The target is a phage tail protein, or possibly one domain of it, with this sequence: MSNTYKTISGDMWDSIAFKALGGERYTDRLIKANLQYRETVIFPAGVVLELPAIEPEISAALPPWKEAGNE

The starting binder is an antibody Fv with these heavy-chain and light-chain sequences: VH: QVQLQQSGPELVRPGVSVKISCKGSGHGFTESNMHWVRQSHVKSLEWIGVIIPLSGLKNYNQRFKGKATMTVDKSSSTAYLELARLTSEDSAIYYCSRLDVESLAALAYWGQGTTLTVSS VL: DIMLTQSPLSLPVSLGDQASISCRSSQGLLDDYGNTQLEWYLQKPGQSPKLLIYKASNRFSGVPDRFSGSGSGTDFILKISRVEAEDLGVYYCFQSIDSPETFGGGTKLEIK

Predicted starting complex, target first:
Amino acid sequence: MSNTYKTISGDMWDSIAFKALGGERYTDRLIKANLQYRETVIFPAGVVLELPAIEPEISAALPPWKEAGNE
Amino acid sequence: QVQLQQSGPELVRPGVSVKISCKGSGHGFTESNMHWVRQSHVKSLEWIGVIIPLSGLKNYNQRFKGKATMTVDKSSSTAYLELARLTSEDSAIYYCSRLDVESLAALAYWGQGTTLTVSS
Amino acid sequence: DIMLTQSPLSLPVSLGDQASISCRSSQGLLDDYGNTQLEWYLQKPGQSPKLLIYKASNRFSGVPDRFSGSGSGTDFILKISRVEAEDLGVYYCFQSIDSPETFGGGTKLEIK
Repeated sequence: MSNTYKTISGDMWDSIAFKALGGERYTDRLIKANLQYRETVIFPAGVVLELPAIEPEISAALPPWKEAGNE
Repeated sequence: QVQLQQSGPELVRPGVSVKISCKGSGHGFTESNMHWVRQSHVKSLEWIGVIIPLSGLKNYNQRFKGKATMTVDKSSSTAYLELARLTSEDSAIYYCSRLDVESLAALAYWGQGTTLTVSS
Repeated sequence: DIMLTQSPLSLPVSLGDQASISCRSSQGLLDDYGNTQLEWYLQKPGQSPKLLIYKASNRFSGVPDRFSGSGSGTDFILKISRVEAEDLGVYYCFQSIDSPETFGGGTKLEIK
């Protein structure tokens, strides 16, 4: 099972990271997994992006206020 | 005022190629996407594809792969559509169109159209 | 490919009438942001298409408020509350949620 995301017209890196990875904080990781597209500002429909594996946040073992140290 | 100026009409024989230009005006040529659409009496409006001027990313309607080639020249703010191995079925009006960056509407601004006639 | 089916194909009206144009999609057009990726265009005789409505219901800049879009899921309506002569032409719906992006077949608004 591939871990991919197909864009819609108007998608941007941060909005894709939010909806596909759970947070805009993952934007850099998403770009790094798809460097061929790094200069794209507004995506057209139908571009297939690789979704990086995101480890469960340490917040499953830590309170949310402790998450900032590992980003 | 986003304005798109397309090259003039083309009358060509079957089997040749043609290259249609679409010159953007106003600033921000690289900030928005450029689409190509054709209009024929048989199929009405058909989306050909989109090119992202800054990144060079292209996405073609599969029906036009091998027929259409989209390119841009950022220095002249001009997009190009090349159509290969023309047949009478390629006769149509070809439009360029741009996404509006604020509304994200995909085909917000249109060129005047370029009429292509392929006569046998 | 997502098919957009418009009805009617031709809509004769008198000036001042209300007009309604339907667009039905073969699948849903709602994105993960809560927006419906459907647009409406008018092509007047001898002209390029012009954007009227984006995201199903938002009027583009400069579009008169007699134009309104509505609908959800797969069924969408464009309404014109009082048809004027400059509203005559062919109306197209368009989807941008999936590639290839596709148009409806058009609805001609004409004087009866």

The site is mostly loops, including target Ile8 to Gly10, Met12, Tyr37 and Glu39 to Ala45. Lys6, Thr7, Gly46 and Val47 lie in strands, and Phe18 and Lys19 are helical. Numbering runs sequentially along each chain rather than following an antibody scheme. Every structure and binding outcome here is computed, not measured. Each candidate is made from and compared with the reference, the best design so far.

Is heavy-chain S55G predicted to bind the target more tightly than the reference does?

Result: Yes, more tightly. In CDR-H2, Ser55 lies against target Glu39 and Thr40 and hydrogen-bonds to Thr40. Glycine only grazes Glu39, but heavy-chain Leu54 now settles against that residue. Glycine's flexibility may let the loop sit better. This candidate becomes the reference.

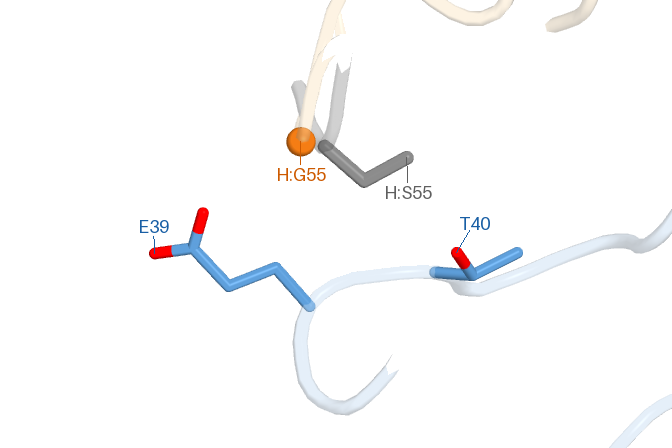
Heavy-chain S55G beside target Glu39 and Thr40, with the old side chain gray, the new one orange and target residues blue. The close-ups each come from a single predicted structure, whose polar contacts are dashed; the text goes by what most predictions agree on, which may be fewer bonds.

How is light-chain I97L expected to fare against the target?

Result: It fares worse. Ile97 in CDR-L3 rests on target Ile8, whereas leucine only brushes Thr7, Ile8 and Ala45. The backbone hydrogen bond between light-chain Ser96 and target Ser9 also goes. The two side chains are equally large, so shape probably matters.

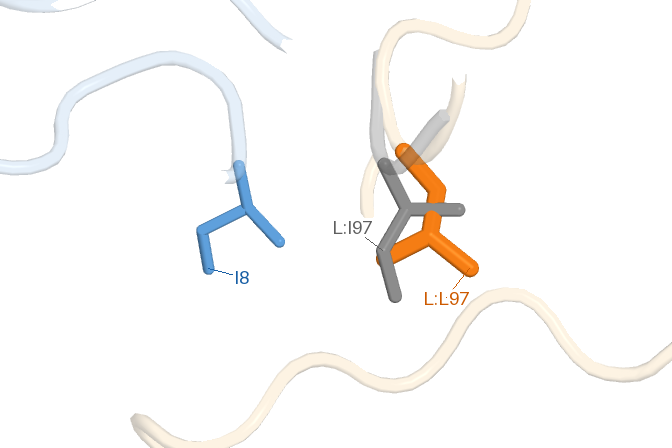
Light-chain I97L beside target Ile8.

What does light-chain D98N do to predicted affinity?

Result: It lowers it. Asp98 in CDR-L3 forms a salt bridge with target Lys6, which neutral asparagine cannot keep. Light-chain Tyr33 gains contact with target Asp11, but binder contacts with target Ile8, Ser9 and Met12 are lost. The charge pair may hold the surrounding interface in place.

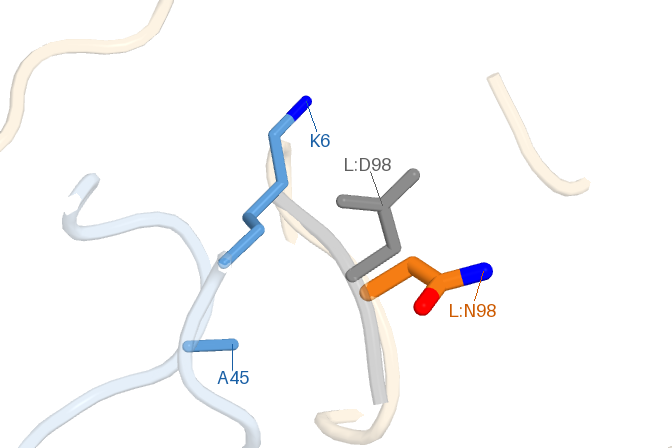
Light-chain D98N with target Lys6 and Ala45.

Should I expect light-chain S99L to leave binding intact, or change it?

Result: Predicted binding stays about the same. Serine and leucine at this CDR-L3 position both just skim target Ala45 and Gly46, so the added hydrophobic bulk finds little use. Light-chain Gln37 gains a hydrogen bond to the backbone of target Ser9, but the reference stays.

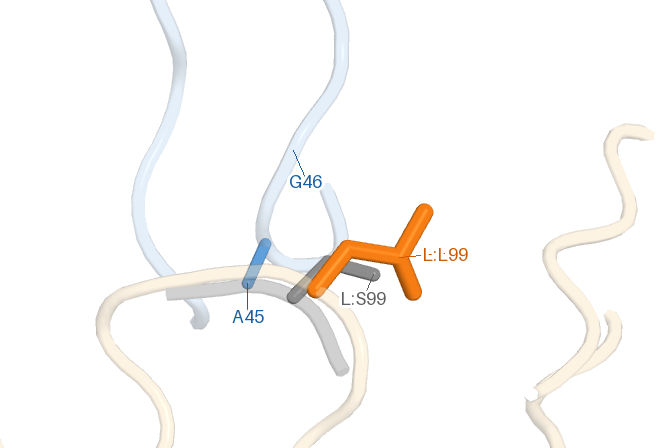
Light-chain S99L near target Ala45 and Gly46.

Would heavy-chain L99N help or hurt the modelled interaction?

Result: Neither, really. Leu99 in CDR-H3 leans on target Ile42, which asparagine scarcely reaches. New contacts, heavy-chain Glu31 with target Val41 and heavy-chain Asn33 with target Pro44, may offset the loss. Leucine is retained.

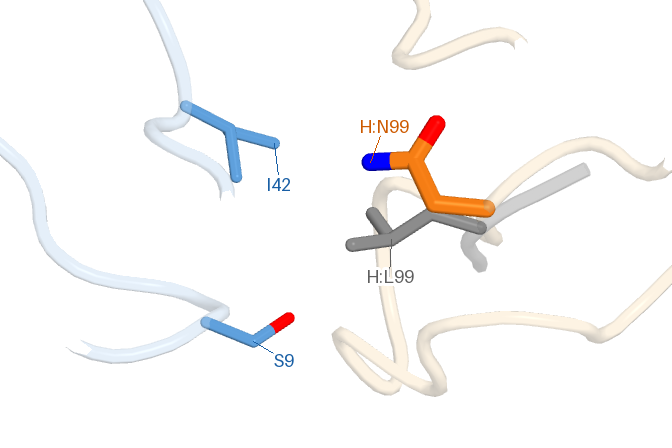
Heavy-chain L99N with target Ser9 and Ile42.

Is the light-chain Y33D candidate predicted to bind more strongly?

Result: No, it appears comparable. In the starting design, this CDR-L1 tyrosine touches target Ile8, Ser15 and Lys19 and hydrogen-bonds to Asp11, Ser15 and Lys19. Aspartate forms a salt bridge with Lys19 but sits near the like-charged Asp11, and light-chain Ile97 loses target Ile8. Gains and losses seem to cancel, and tyrosine stays.

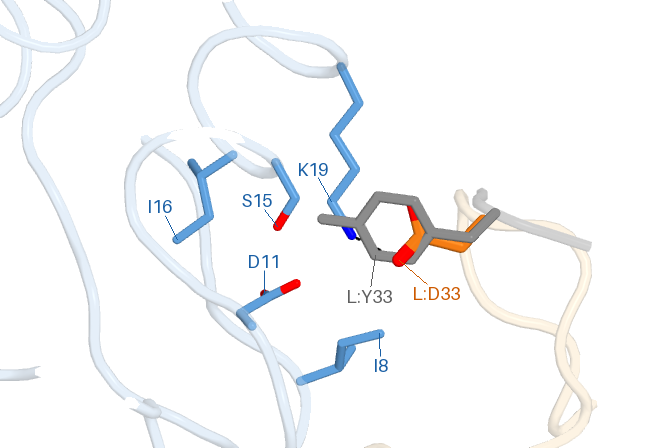
Light-chain Y33D among target Ile8, Asp11, Ser15, Ile16 and Lys19.

Does heavy-chain I52R give tighter predicted binding than the reference?

Result: No, far weaker. Ile52 in CDR-H2 presses against target Pro44, and with arginine the complex cannot be modelled reliably. A long, charged side chain probably suits this nonpolar contact poorly.

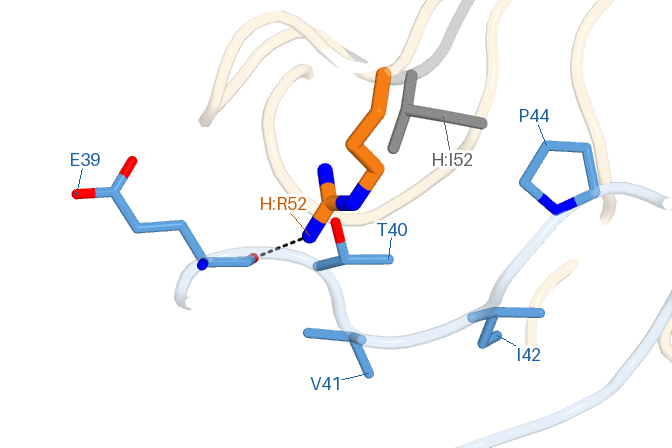
Heavy-chain I52R beside target Glu39 to Ile42 and Pro44.

How does a candidate combining heavy-chain V50F/L57T and light-chain D32Q fare in the predictions?

Result: It fares far worse, with no dependable binding arrangement. In the reference, heavy-chain Val50 and Leu57 both meet target Pro44, while light-chain Asp32 only grazes target Lys19. Phenylalanine could crowd the proline and threonine could uncover it, but the three effects cannot be separated here.

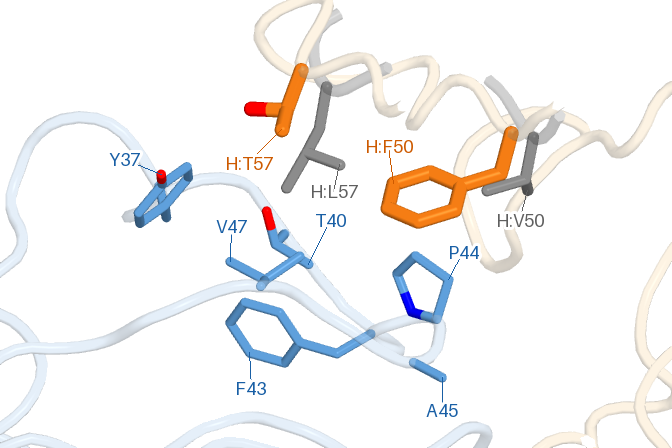
Heavy-chain V50F/L57T with target Tyr37, Thr40, Phe43, Pro44, Ala45 and Val47.

What does heavy-chain L57T alone do to computed affinity?

Result: It lowers it. Leu57 in CDR-H2 spans target Tyr37, Pro44 and Val47, while the shorter, more polar threonine keeps only Tyr37. Light-chain Ile97 also loses target Ile8. The hydrophobic patch seems to need leucine's reach, though this drop is smaller than the triple substitution's.

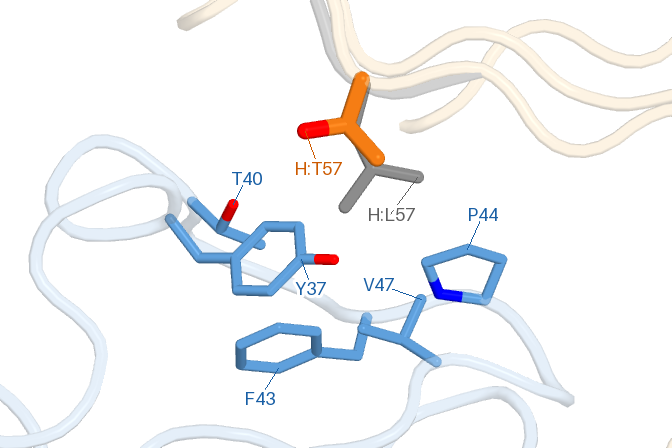
Heavy-chain L57T with target Tyr37, Thr40, Phe43, Pro44 and Val47.

Should I expect heavy-chain L104W to change binding?

Result: Yes, the predicted change is for the worse. Leu104 in CDR-H3 contacts target Gly10, Met12 and Ile42. Tryptophan hydrogen-bonds to Ser9 and keeps Gly10 and Ile42, but gives up Met12. Despite new contacts elsewhere, heavy-chain Asn33 loses its hydrogen bond to the target Ile42 backbone, and heavy-chain Leu54 and Leu99 lose their packing. The large ring probably shifts the whole fit.

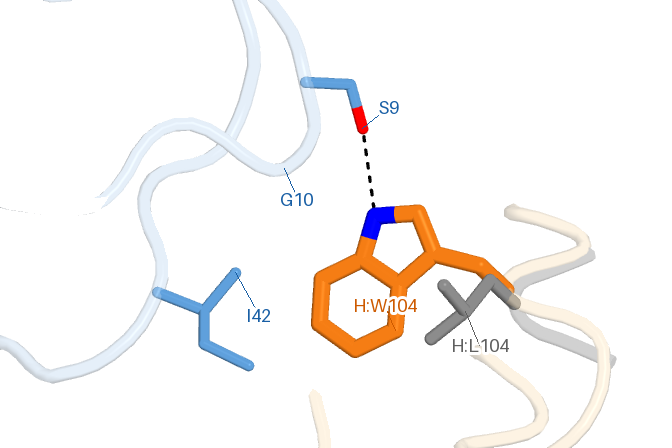
Heavy-chain L104W with target Ser9, Gly10 and Ile42, the old binder laid onto the new pose.

Would heavy-chain L57E help or hurt predicted binding?

Result: It hurts badly, leaving no trustworthy model of the complex. Glutamate puts a charge where leucine covers target Tyr37, Pro44 and Val47. Together with the threonine result, this suggests that the position needs a nonpolar side chain.

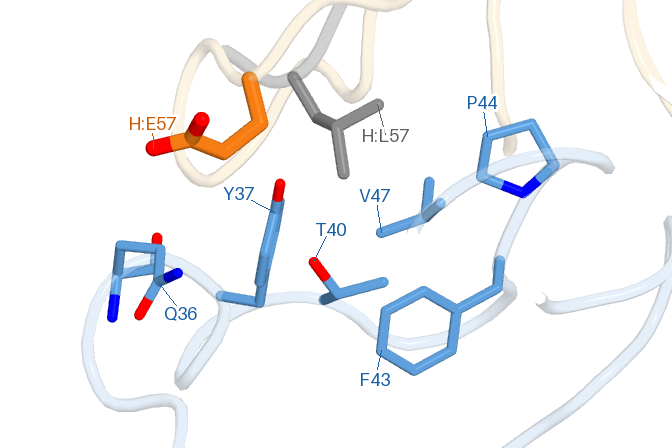
Heavy-chain L57E with target Gln36, Tyr37, Thr40, Phe43, Pro44 and Val47.

Is heavy-chain G55E/V101I/L104F predicted to bind more strongly?

Result: No, it appears to bind far more weakly, and its placement is uncertain. Heavy-chain Gly55 lies near target Glu39, which could repel a glutamate. Heavy-chain Val101 and Leu104 both touch target Ile42, where larger residues could be cramped. No single substitution can be blamed.

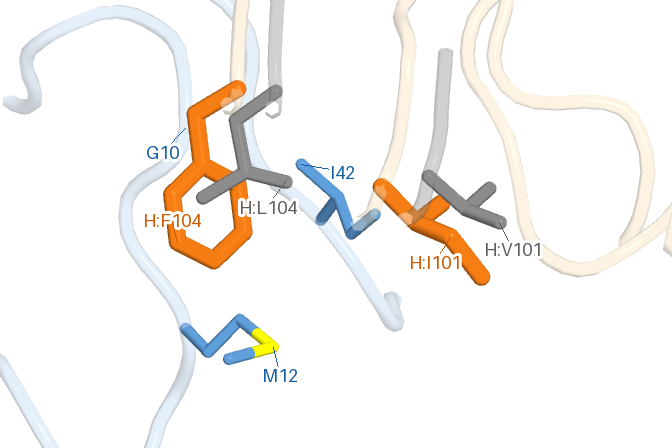
Heavy-chain V101I/L104F with target Gly10, Met12 and Ile42.

Is heavy-chain N33Y/L104H with light-chain D98Y expected to bind more tightly than the reference?

Result: No, far less tightly, and no convincing complex emerges. The candidate replaces the asparagine bonded to the target Ile42 backbone, the leucine beside target Met12 and the aspartate paired with target Lys6. Any or all of these changes could be responsible.

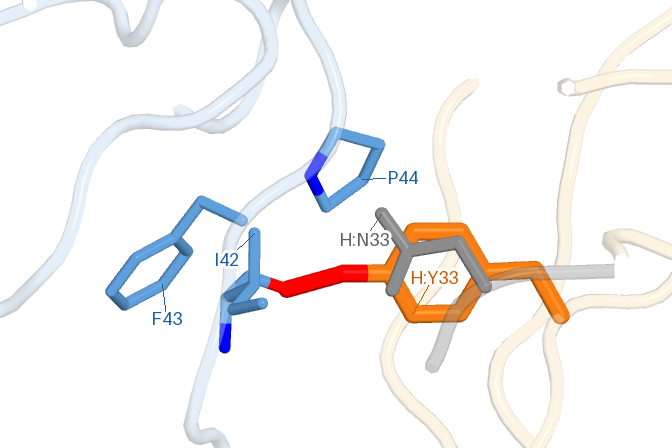
Heavy-chain N33Y with target Ile42, Phe43 and Pro44.

How is light-chain S96K predicted to fare?

Result: It fares worse. Ser96 in CDR-L3 makes a backbone-to-backbone hydrogen bond with target Ser9, whereas lysine merely rests against that residue. Heavy-chain Ile52 loses target Pro44, and light-chain Ile97 loses target Ile8. The longer side chain may prevent the close approach that the backbone bond requires.

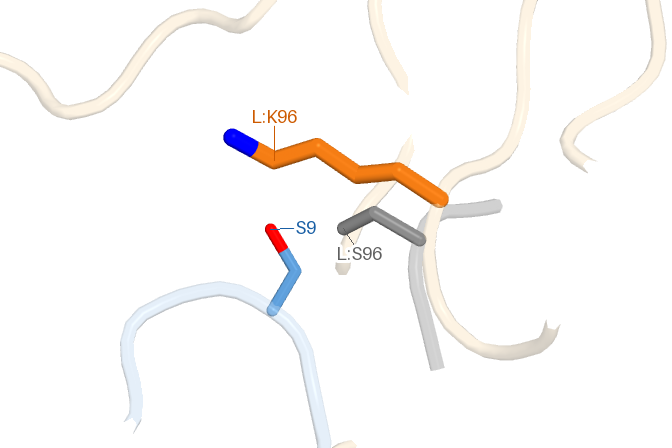
Light-chain S96K beside target Ser9.

What does heavy-chain G55D/L99F with light-chain I97L do to predicted affinity?

Result: It lowers it sharply, and the binder cannot be placed with confidence. Light-chain I97L is already unfavorable alone. Aspartate near target Glu39 and a ring replacing the leucine against target Ile42 may add repulsion and crowding, but neither is tested separately.

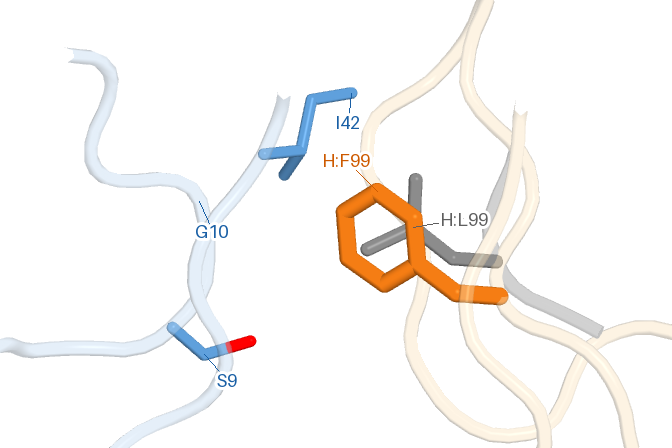
Heavy-chain L99F with target Ser9, Gly10 and Ile42.

Should I expect light-chain I97Y to leave binding intact, or change it?

Result: It changes predicted binding for the better. Tyrosine keeps the contact with target Ile8 that leucine largely loses, and light-chain Tyr33 now reaches target Phe18. The ring may offer Ile8 a broader surface. This candidate becomes the reference.

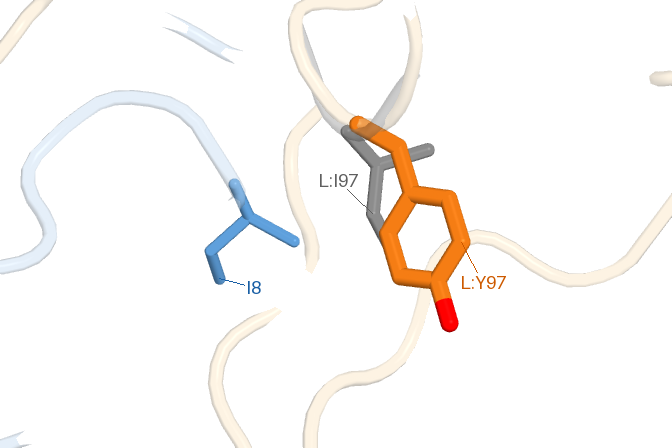
Light-chain I97Y beside target Ile8.

Would light-chain S99F help or hurt the modelled interaction?

Result: It hurts greatly. Where serine skims target Ala45 and Gly46, phenylalanine presses on Gly46, and light-chain Tyr33 loses target Phe18. A rigid ring may displace the target where leucine, in the earlier reference, does not. The contacts alone do not explain so large a drop.

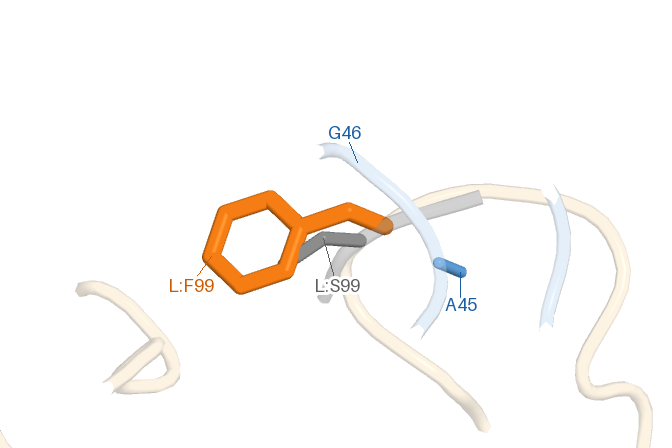
Light-chain S99F near target Ala45 and Gly46.

Is heavy-chain I52V with light-chain Y33I/Q37Y predicted to bind more strongly?

Result: Yes, it appears to bind more strongly. Heavy-chain Val52 keeps target Pro44. Light-chain Ile33 holds target Phe18 and Lys19 but gives up Ser15, and light-chain Tyr37 takes over glutamine's contact with target Ile8. Heavy-chain Leu104 loses target Ile42, while light-chain Asp31 leaves target Ile8 and forms a salt bridge with Lys19. Better nonpolar fit may contribute, but no one substitution can take the credit. All three are carried forward.

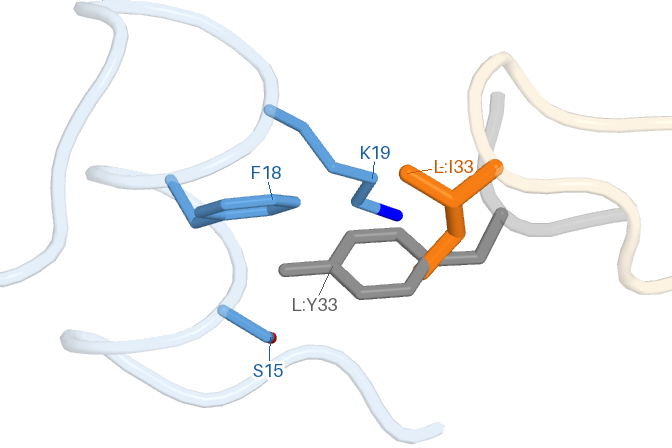
Light-chain Y33I with target Ser15, Phe18 and Lys19.

The best design overall carries heavy-chain I52V/S55G and light-chain Y33I/Q37Y/I97Y. It is predicted to bind far better than the starting design, with a confidently modelled interface. Its sequences are: VH: QVQLQQSGPELVRPGVSVKISCKGSGHGFTESNMHWVRQSHVKSLEWIGVIVPLGGLKNYNQRFKGKATMTVDKSSSTAYLELARLTSEDSAIYYCSRLDVESLAALAYWGQGTTLTVSS VL: DIMLTQSPLSLPVSLGDQASISCRSSQGLLDDIGNTYLEWYLQKPGQSPKLLIYKASNRFSGVPDRFSGSGSGTDFILKISRVEAEDLGVYYCFQSYDSPETFGGGTKLEIK

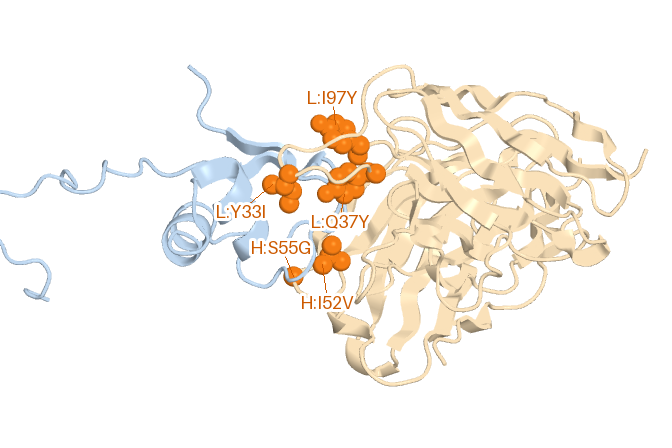
The final complex, with the target pale blue, the binder pale orange and side chains that differ from the start as orange spheres.

What does this target want from a binder?

On the heavy chain, the predictions favor modestly sized nonpolar side chains. Val50, Val52 and Leu57 surround target Pro44, with Leu57 also covering target Tyr37 and Val47. Leu99 and Val101 meet target Ile42, although position 99 tolerates asparagine, and Leu104 lies against target Gly10 and Met12. Asn33 and Asn59 hydrogen-bond to the target backbone at Ile42 and Ala45, and glycine is preferred to serine at 55.

On the light chain, they favor a small Ser96 for the backbone bond to target Ser9, Tyr97 against target Ile8, and a negative charge at 98 for target Lys6. The best design also places Tyr37 on target Ile8, Ile33 on target Phe18 and Lys19, and Asp31 opposite Lys19, though their separate benefits are untested.

The predictions argue against arginine at heavy-chain 52, polar or charged residues at heavy-chain 57, and tryptophan at heavy-chain 104. On the light chain, they disfavor lysine at 96, leucine at 97, loss of the charge at 98 and phenylalanine at 99. Acidic residues at heavy-chain 55, near target Glu39, are suspect but appear only alongside other substitutions.